# Mutating a nanobody against a bacterial MmcQ/YjbR protein

The binder, a nanobody, covers a mostly helical surface on a bacterial DNA-binding protein of the MmcQ/YjbR family. Acidic, polar and hydrophobic side chains share this patch with an arginine.

Target sequence: MTLDGFRRMALGLPEVTEEAHMGHPDFRVRGKIFATLCAPSAEWGMVKLTPEQQDAFVDSAPAVFTPVKGGWGRGGATNVRLRAATARILRPALMTAWSNAAPRSLTAAAGPSTRRPSRSRNRQ

Starting nanobody: QVQLVESGGGSVQAGGSLRLSCAASGNVSSLLVMGWFRQGPGKEREGVASIILLISKAYYTDSVKGRFTISQDNAKNTIYLQMNSLKPEDTAMYFCAGIVGGNWKWSDPSSYDYWGRGTQVTVSS

Predicted structure:
């Protein structure tokens, strides 16, 4: 998986926006970060999971997923090794992280409206 | 909107087997987790087994490990619960449930967004 592949997949989820802070792209839904890229380097992404979700993804693909070091990792923040990631395993991880951040009304609507999520839309 | 419909319940002697099915319809692409809960007479609804659909990771409550198997058929938007070595204590209404988002725990009923009406399983001595 390339950086652009990860980026496009994250932006393909409903109402996702991309921001950057000090060279680290982050992906948000309704203002909440659910994924990042390029931390610590361009070889890595990160998805914000719960500890239970993290255990499932690490167990399913340990070459791809590892906990972030320290308290962030104990809280579920999970590194993604892009070189090892495929769309088959990365898409579920991004959807899960997105669903943790998105409001229930958005997740219950079976994802996107009639088109790709717009940055101009921030509804409940 | 997701609709969940269970089938395959019934009566069986202890030691017997049943297979439950749960068909999902509607906005099935929104489902992240599906699973089975059960409620016996005078008891709280408890988690039995659940599966993370896109990675096929299954969870089981301890009392059913080795006896029950959850599985999925992606083409039919259906999950199954194969119940072997059934005991009278397995007697309950079995409910299918689904999660579309949030910080979920597989065994917590409050994590689940959609519920079926249930199918009765009765295991006689």
């Amino acid at each position: 998986m390339t950086l652009d592949g990860f980026r496009r997949m994250a932006l393909g989820l409903p109402e996702v926006t991309e921001e950057a802070h000090m060279g680290h792209p982050d992906f948000r839904v309704r203002g909440k970060i659910f994924a990042t890229l390029c931390a610590p380097s361009a070889e890595w992404g990160m998805v914000k999971l719960t500890p239970e979700q993290q255990d499932a993804f690490v167990d399913s693909a340990p070459a791809v997923f590892t906990p972030v070091k320290g308290g962030w990792g104990r809280g579920g923040a999970t590194n993604v090794r892009l070189r090892a990631a495929t769309a088959r395993i990365l898409r579920p991880a991004l959807m899960t992280a997105w669903s943790n951040a998105a409001p229930r009304s958005l997740t219950a609507a079976a994802g996107p409206s009639t088109r790709r999520p717009s940055r101009s839309r921030n509804r409940q | 909107q997701v609709q969940l419909v269970e089938s395959g319940g019934g009566s069986v002697q202890a030691g017997g087997s049943l297979r439950l099915s749960c068909a999902a319809s509607g906005n099935v692409s929104s489902l992240l987790v599906m699973g089975w809960f059960r409620q016996g007479p005078g008891k709280e609804r408890e988690g039995v087994a659940s599966i993370i659909l896109l990675i096929s990771k299954a969870y089981y409550t301890d009392s059913v490990k080795g006896r029950f198997t959850i599985s999925q058929d992606n083409a039919k938007n259906t999950i199954y619960l194969q119940m072997n070595s059934l005991k009278p204590e397995d007697t309950a209404m079995y409910f299918c449930a689904g999660i579309v988002g949030g910080n979920w725990k597989w065994s917590d009923p409050s994590s689940y967004d959609y519920w079926g009406r249930g199918t009765q399983v009765t295991v006689s001595s």

All structures and effects here are computed, not measured: each effect comes from comparing how a model rates the predicted interfaces. Every step mutates the template, meaning the best design so far. Numbering is sequential along each chain, not by an antibody scheme.

## Step 1: I55→P + G101→P

The binder's I55, in CDR2, rests against target A56, F57 and P92, while its G101, in CDR3, grazes target S99, R104 and T107. What do two prolines do?

They bring a large predicted loss, and the model cannot place the binder reliably. Proline restricts the backbone and removes an amide hydrogen, which could disturb either loop.

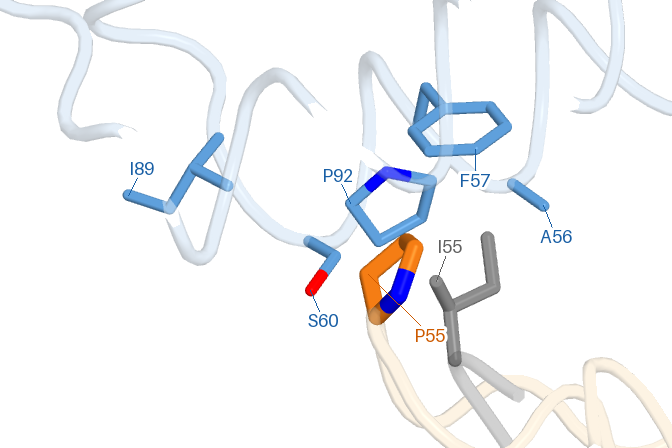
I55→P near target A56, F57 and P92, with the old side chain gray, the new one orange and target residues blue. Only one of the repeated predictions is pictured each time, with dashes for its possible hydrogen bonds; the text follows the consensus of the predictions, so the two can differ.

## Step 2: V100→G + G102→S

In CDR3, V100 lies against target T107 and A108, and G102 forms a backbone-to-backbone hydrogen bond with target S99. What if the first loses its side chain and the second gains one?

This variant is far less likely to bind, by the model, and its position is uncertain. Lost packing or new crowding could each be responsible.

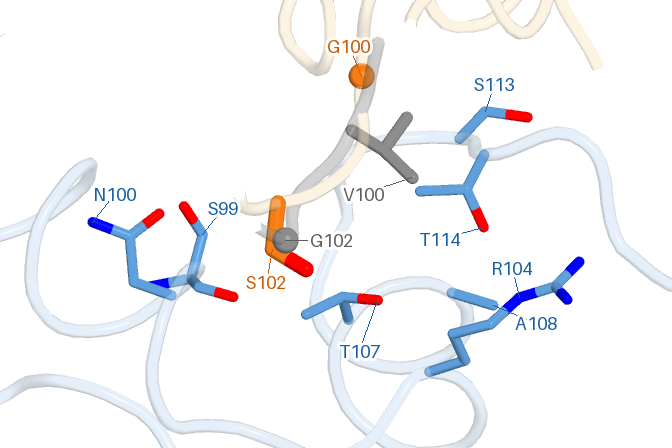
V100→G + G102→S near target S99, R104, T107 and A108.

## Step 3: K105→N

The binder's K105, in CDR3, only brushes target E52. How does a shorter, neutral side chain fare?

The change is computed to be strongly unfavorable, leaving no dependable pose. So faint a contact hardly explains this, though lysine may attract the glutamate from a distance or support its own loop.

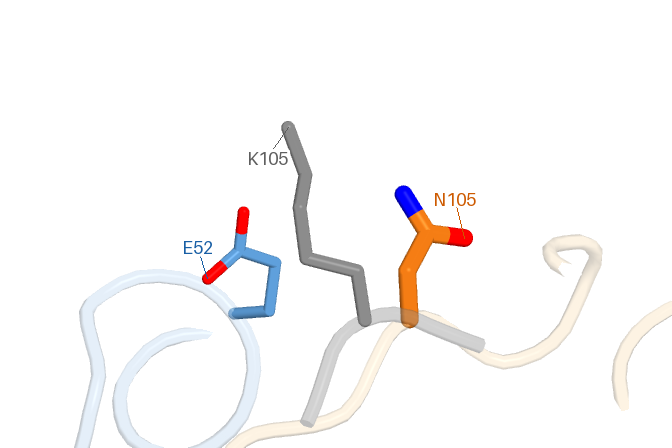
K105→N beside target E52.

## Step 4: S30→E

S30, in CDR1, is just within reach of target T107. What follows from making it longer and acidic?

Binding is predicted to suffer badly, and no clear arrangement emerges. The slight original contact offers no explanation.

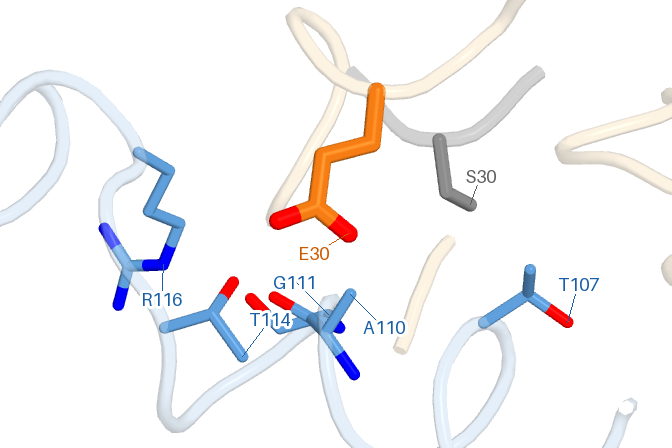
S30→E near target T107, A110 and R116.

## Step 5: N103→D

The binder's N103, in CDR3, sits against target T50 and N100. Does it matter if its amide becomes an acid?

The result is a steep predicted loss, with no trustworthy pose. Since the shape hardly changes, the likely cost is a partly buried charge or the missing hydrogen-bond donor.

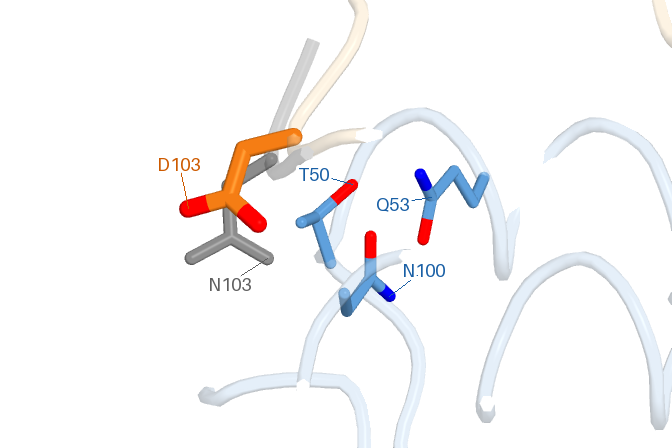
N103→D among target T50, Q53 and N100.

## Step 6: V100→T + G101→R

Binder V100 contacts target T107 and A108, and binder G101 skims target S99, R104 and T107. How do a hydroxyl and a long, basic side chain work here?

Together they are predicted to impair binding severely, and the complex is ill defined. Arginine might crowd the loop or repel target R104, but its effect cannot be separated from threonine's.

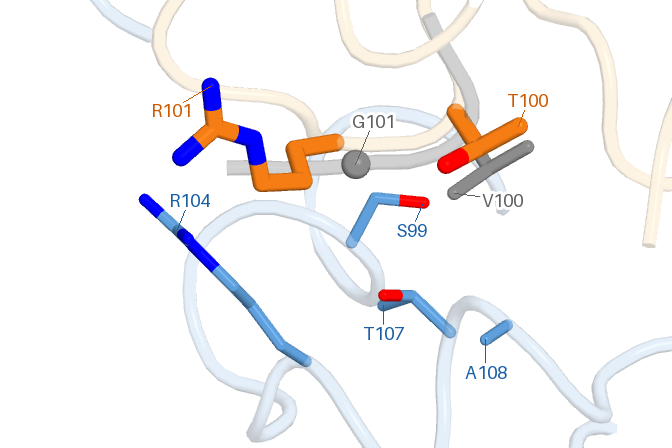
V100→T + G101→R near target S99, R104, T107 and A108.

## Step 7: L54→W + K57→R

In CDR2, L54 leans on target P92 and M95, and K57 forms a salt bridge with target D59. What happens when both grow?

By the model, binding becomes much less likely, with no settled pose. Arginine keeps the charge, so the bulky tryptophan is the more natural suspect, though this pair alone cannot show it.

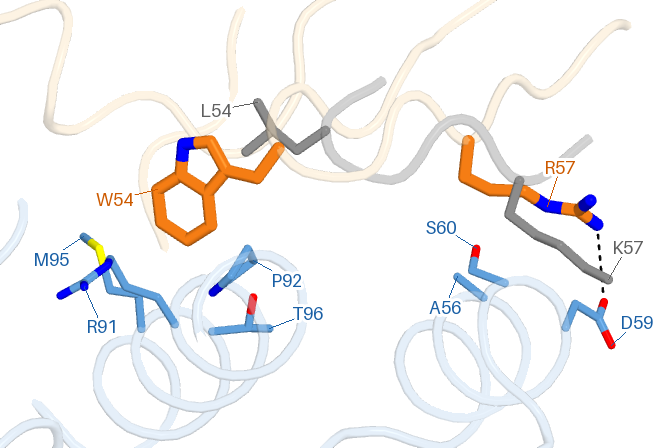
L54→W + K57→R near target D59, P92 and M95.

## Step 8: G101→S

Binder G101 lightly touches target S99, R104 and T107. What does a small side chain do here on its own?

It causes a large predicted loss, and the binder's placement becomes doubtful. The loop may need a backbone shape that glycine adopts most easily, or it may have no room to spare.

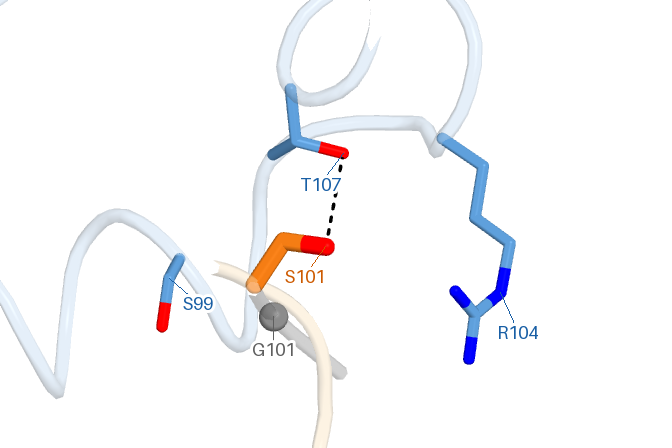
G101→S beside target S99, R104 and T107.

## Step 9: K57→R

The binder's K57 pairs with target D59. How does arginine compare when nothing else changes?

Predicted binding is essentially unchanged, and the template stays. Arginine keeps the salt bridge and adds contact with target A56, to no evident benefit. This points to L54→W as the main problem in step 7.

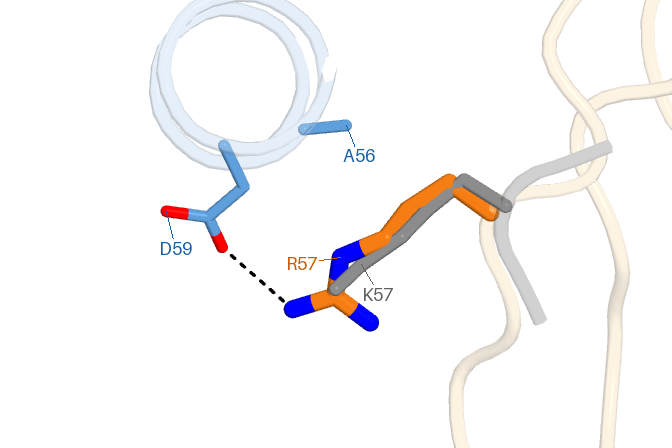
K57→R beside target A56 and D59.

## Step 10: L54→I

Binder L54 meets the hydrophobic side chains of target P92 and M95. Are leucine and its isomer interchangeable here?

The swap is computed to be highly unfavorable and yields no credible pose. Isoleucine branches closer to the backbone, so shape probably matters beyond hydrophobicity.

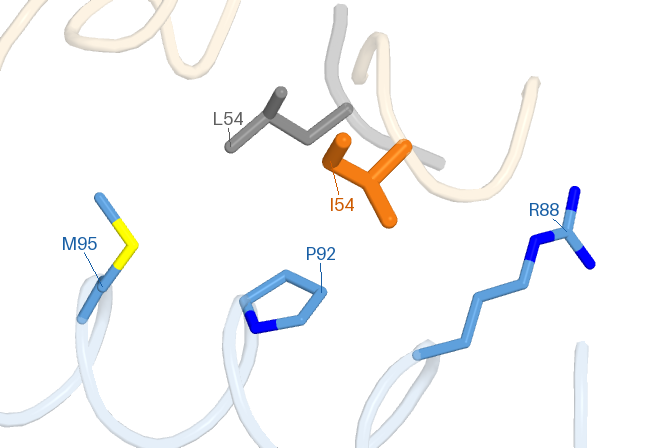
L54→I near target R88, P92 and M95.

## Step 11: G101→L

Binder G101 makes only glancing contact with target S99, R104 and T107. How does a hydrophobic side chain suit this spot?

Leucine is predicted to impair binding sharply, and the model finds no convincing fit. All four variants replacing this glycine fare badly, two with no other mutation, which suggests that having any side chain is the difficulty.

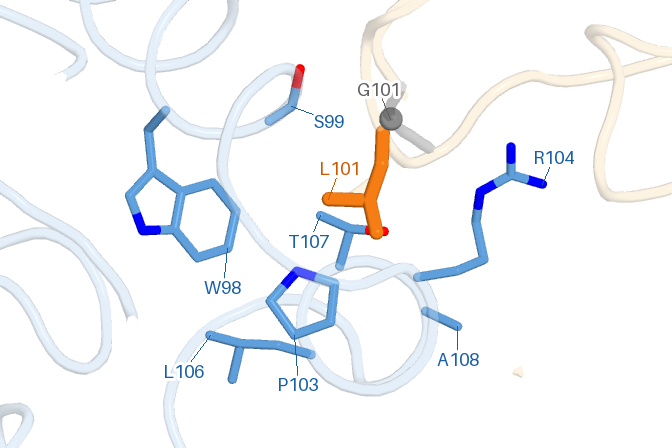
G101→L laid onto the template's pose, near target S99, R104 and T107.

## Step 12: V100→Y + G102→D

The binder's V100 adjoins target T107 and A108, and its G102 hydrogen-bonds to the backbone of target S99. What comes of adding an aromatic ring and an acid?

A heavy predicted loss follows, without a reliable pose. Tyrosine may be too long, or aspartate may disrupt the backbone pairing.

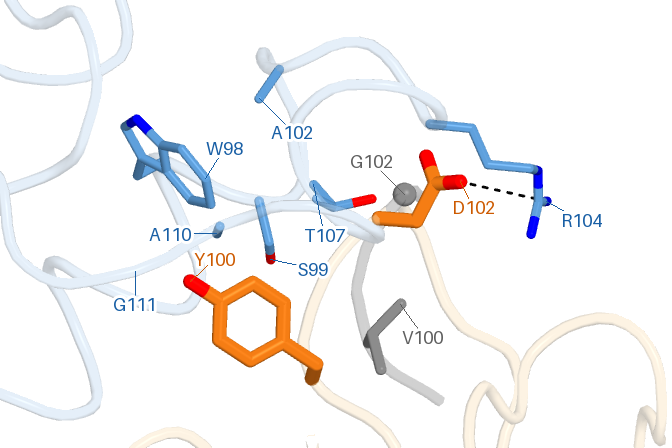
V100→Y + G102→D near target S99, R104 and T107.

## Step 13: V100→Q + D113→Q

Binder V100 touches target T107 and A108, while D113, also in CDR3, lies along target R104 and forms a salt bridge with it. How do two glutamines compare?

The variant is much less likely to bind, by the model, and its pose is unresolved. Neutral glutamine cannot keep the salt bridge, a plausible cost, although neither mutation is tested alone.

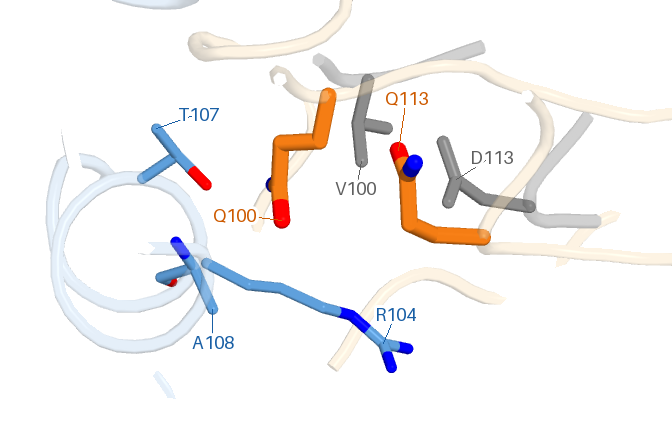
V100→Q + D113→Q near target R104, T107 and A108.

## Step 14: V100→H

Binder V100 offers target T107 and A108 a small hydrophobic surface. What does a polar ring do in its place?

Histidine brings a large predicted gain, and this variant becomes the template. It keeps both contacts, reaches target R104 and hydrogen-bonds to T107. Binder D113 stops packing against R104 but retains the salt bridge.

A compact ring that both packs and hydrogen-bonds seems to suit this partly polar site. The earlier replacements of V100 all came with a second mutation, so they say little about the position itself.

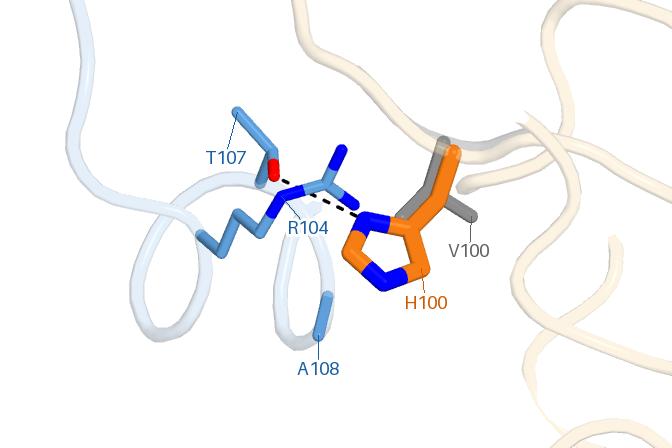
V100→H beside target R104, T107 and A108.

## Step 15: G102→D

In the template, now carrying H100, binder G102 pairs with the backbone of target S99. What is the effect of aspartate alone?

It is computed to be very unfavorable, and the binder has no assured position. Close backbone pairing probably leaves little room for a side chain, which would also fit steps 2 and 12.

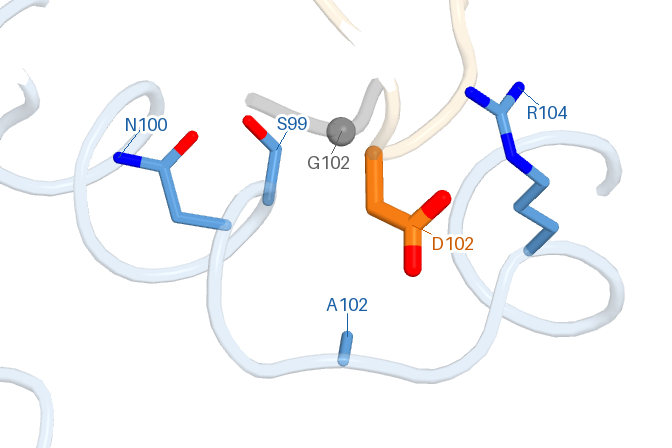
G102→D laid onto the template's pose, near target S99, N100 and R104.

## Step 16: L32→F + K57→H

L32, in CDR1, touched target M95 at the start but only grazes target S99 in this template. Binder K57 now contacts target A56 alongside its salt bridge to D59. What do rings at both positions do?

The pair is predicted to improve binding and is carried forward with H100. F32 spreads across target M95, T96 and S99, while H57 touches target A56 and D59 without the salt bridge. Phenylalanine may fill space that leucine left open, but neither mutation can be credited separately.

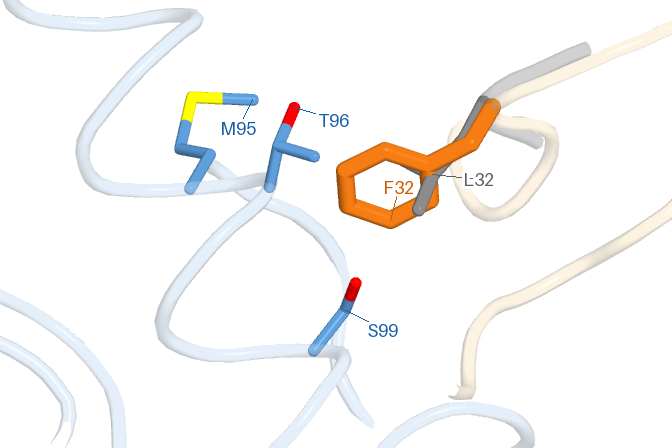
L32→F against target M95, T96 and S99.

## Step 17: L54→V

In this template, binder L54 rests on target P92. How does a smaller hydrophobic residue fare?

Valine makes the design less likely to bind, by the model, so leucine stays. V54 still touches P92, and binder H57 gains a hydrogen bond to target D59. However, binder I55 loses contact with P92, and binder H100 no longer packs against target R104. As with isoleucine, branching near the backbone may shift the loop.

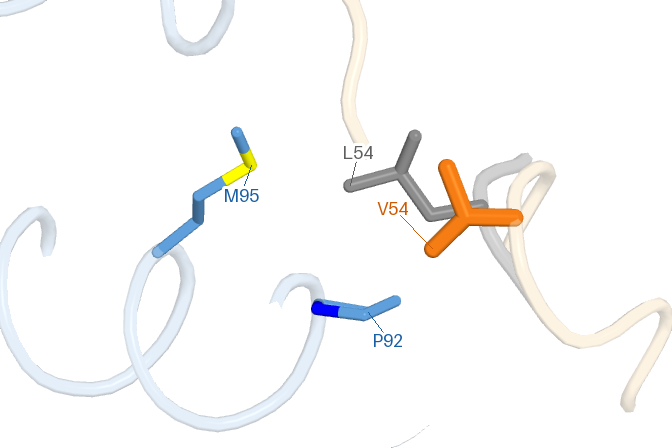
L54→V near target P92 and M95.

## The resulting design

The best design is that of step 16, carrying L32→F + K57→H + V100→H. It is far more likely to bind than the starting nanobody, by the model, though confidence in its interface is only moderate.

Final nanobody: QVQLVESGGGSVQAGGSLRLSCAASGNVSSLFVMGWFRQGPGKEREGVASIILLISHAYYTDSVKGRFTISQDNAKNTIYLQMNSLKPEDTAMYFCAGIHGGNWKWSDPSSYDYWGRGTQVTVSS

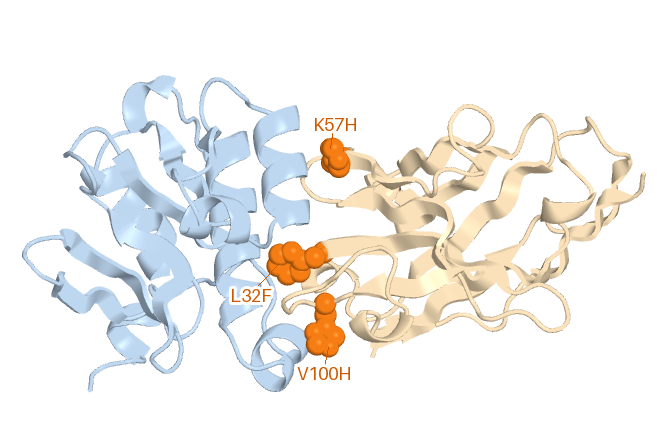
The whole final complex, with the target pale blue, the binder pale orange and side chains that differ from the start as orange spheres.

## What this target wants from a binder

In CDR3, the predictions favor histidine at 100, against target R104, T107 and A108, followed by two glycines whose backbones hydrogen-bond to target R104 and S99. They favor neutral N103 by target T50 and N100. Binder D113 supplies a salt bridge to target R104, although its removal is never tested alone.

Around target F57, P92 and M95, the favored design uses hydrophobic side chains: F32, L54 and I55. Leucine is preferred at 54 over every alternative tried. Binder position 57, facing target D59, appears more tolerant, taking lysine, arginine or, alongside F32, histidine.

The binder's Y59, W104 and W106 gather around target E52, and its N27 hydrogen-bonds to the backbone of target A108, but none of these is varied.

The predictions argue against side chains at binder positions 101 and 102, acids at 30 and 103, and K105→N. Even residues that scarcely contact the target can be costly to change.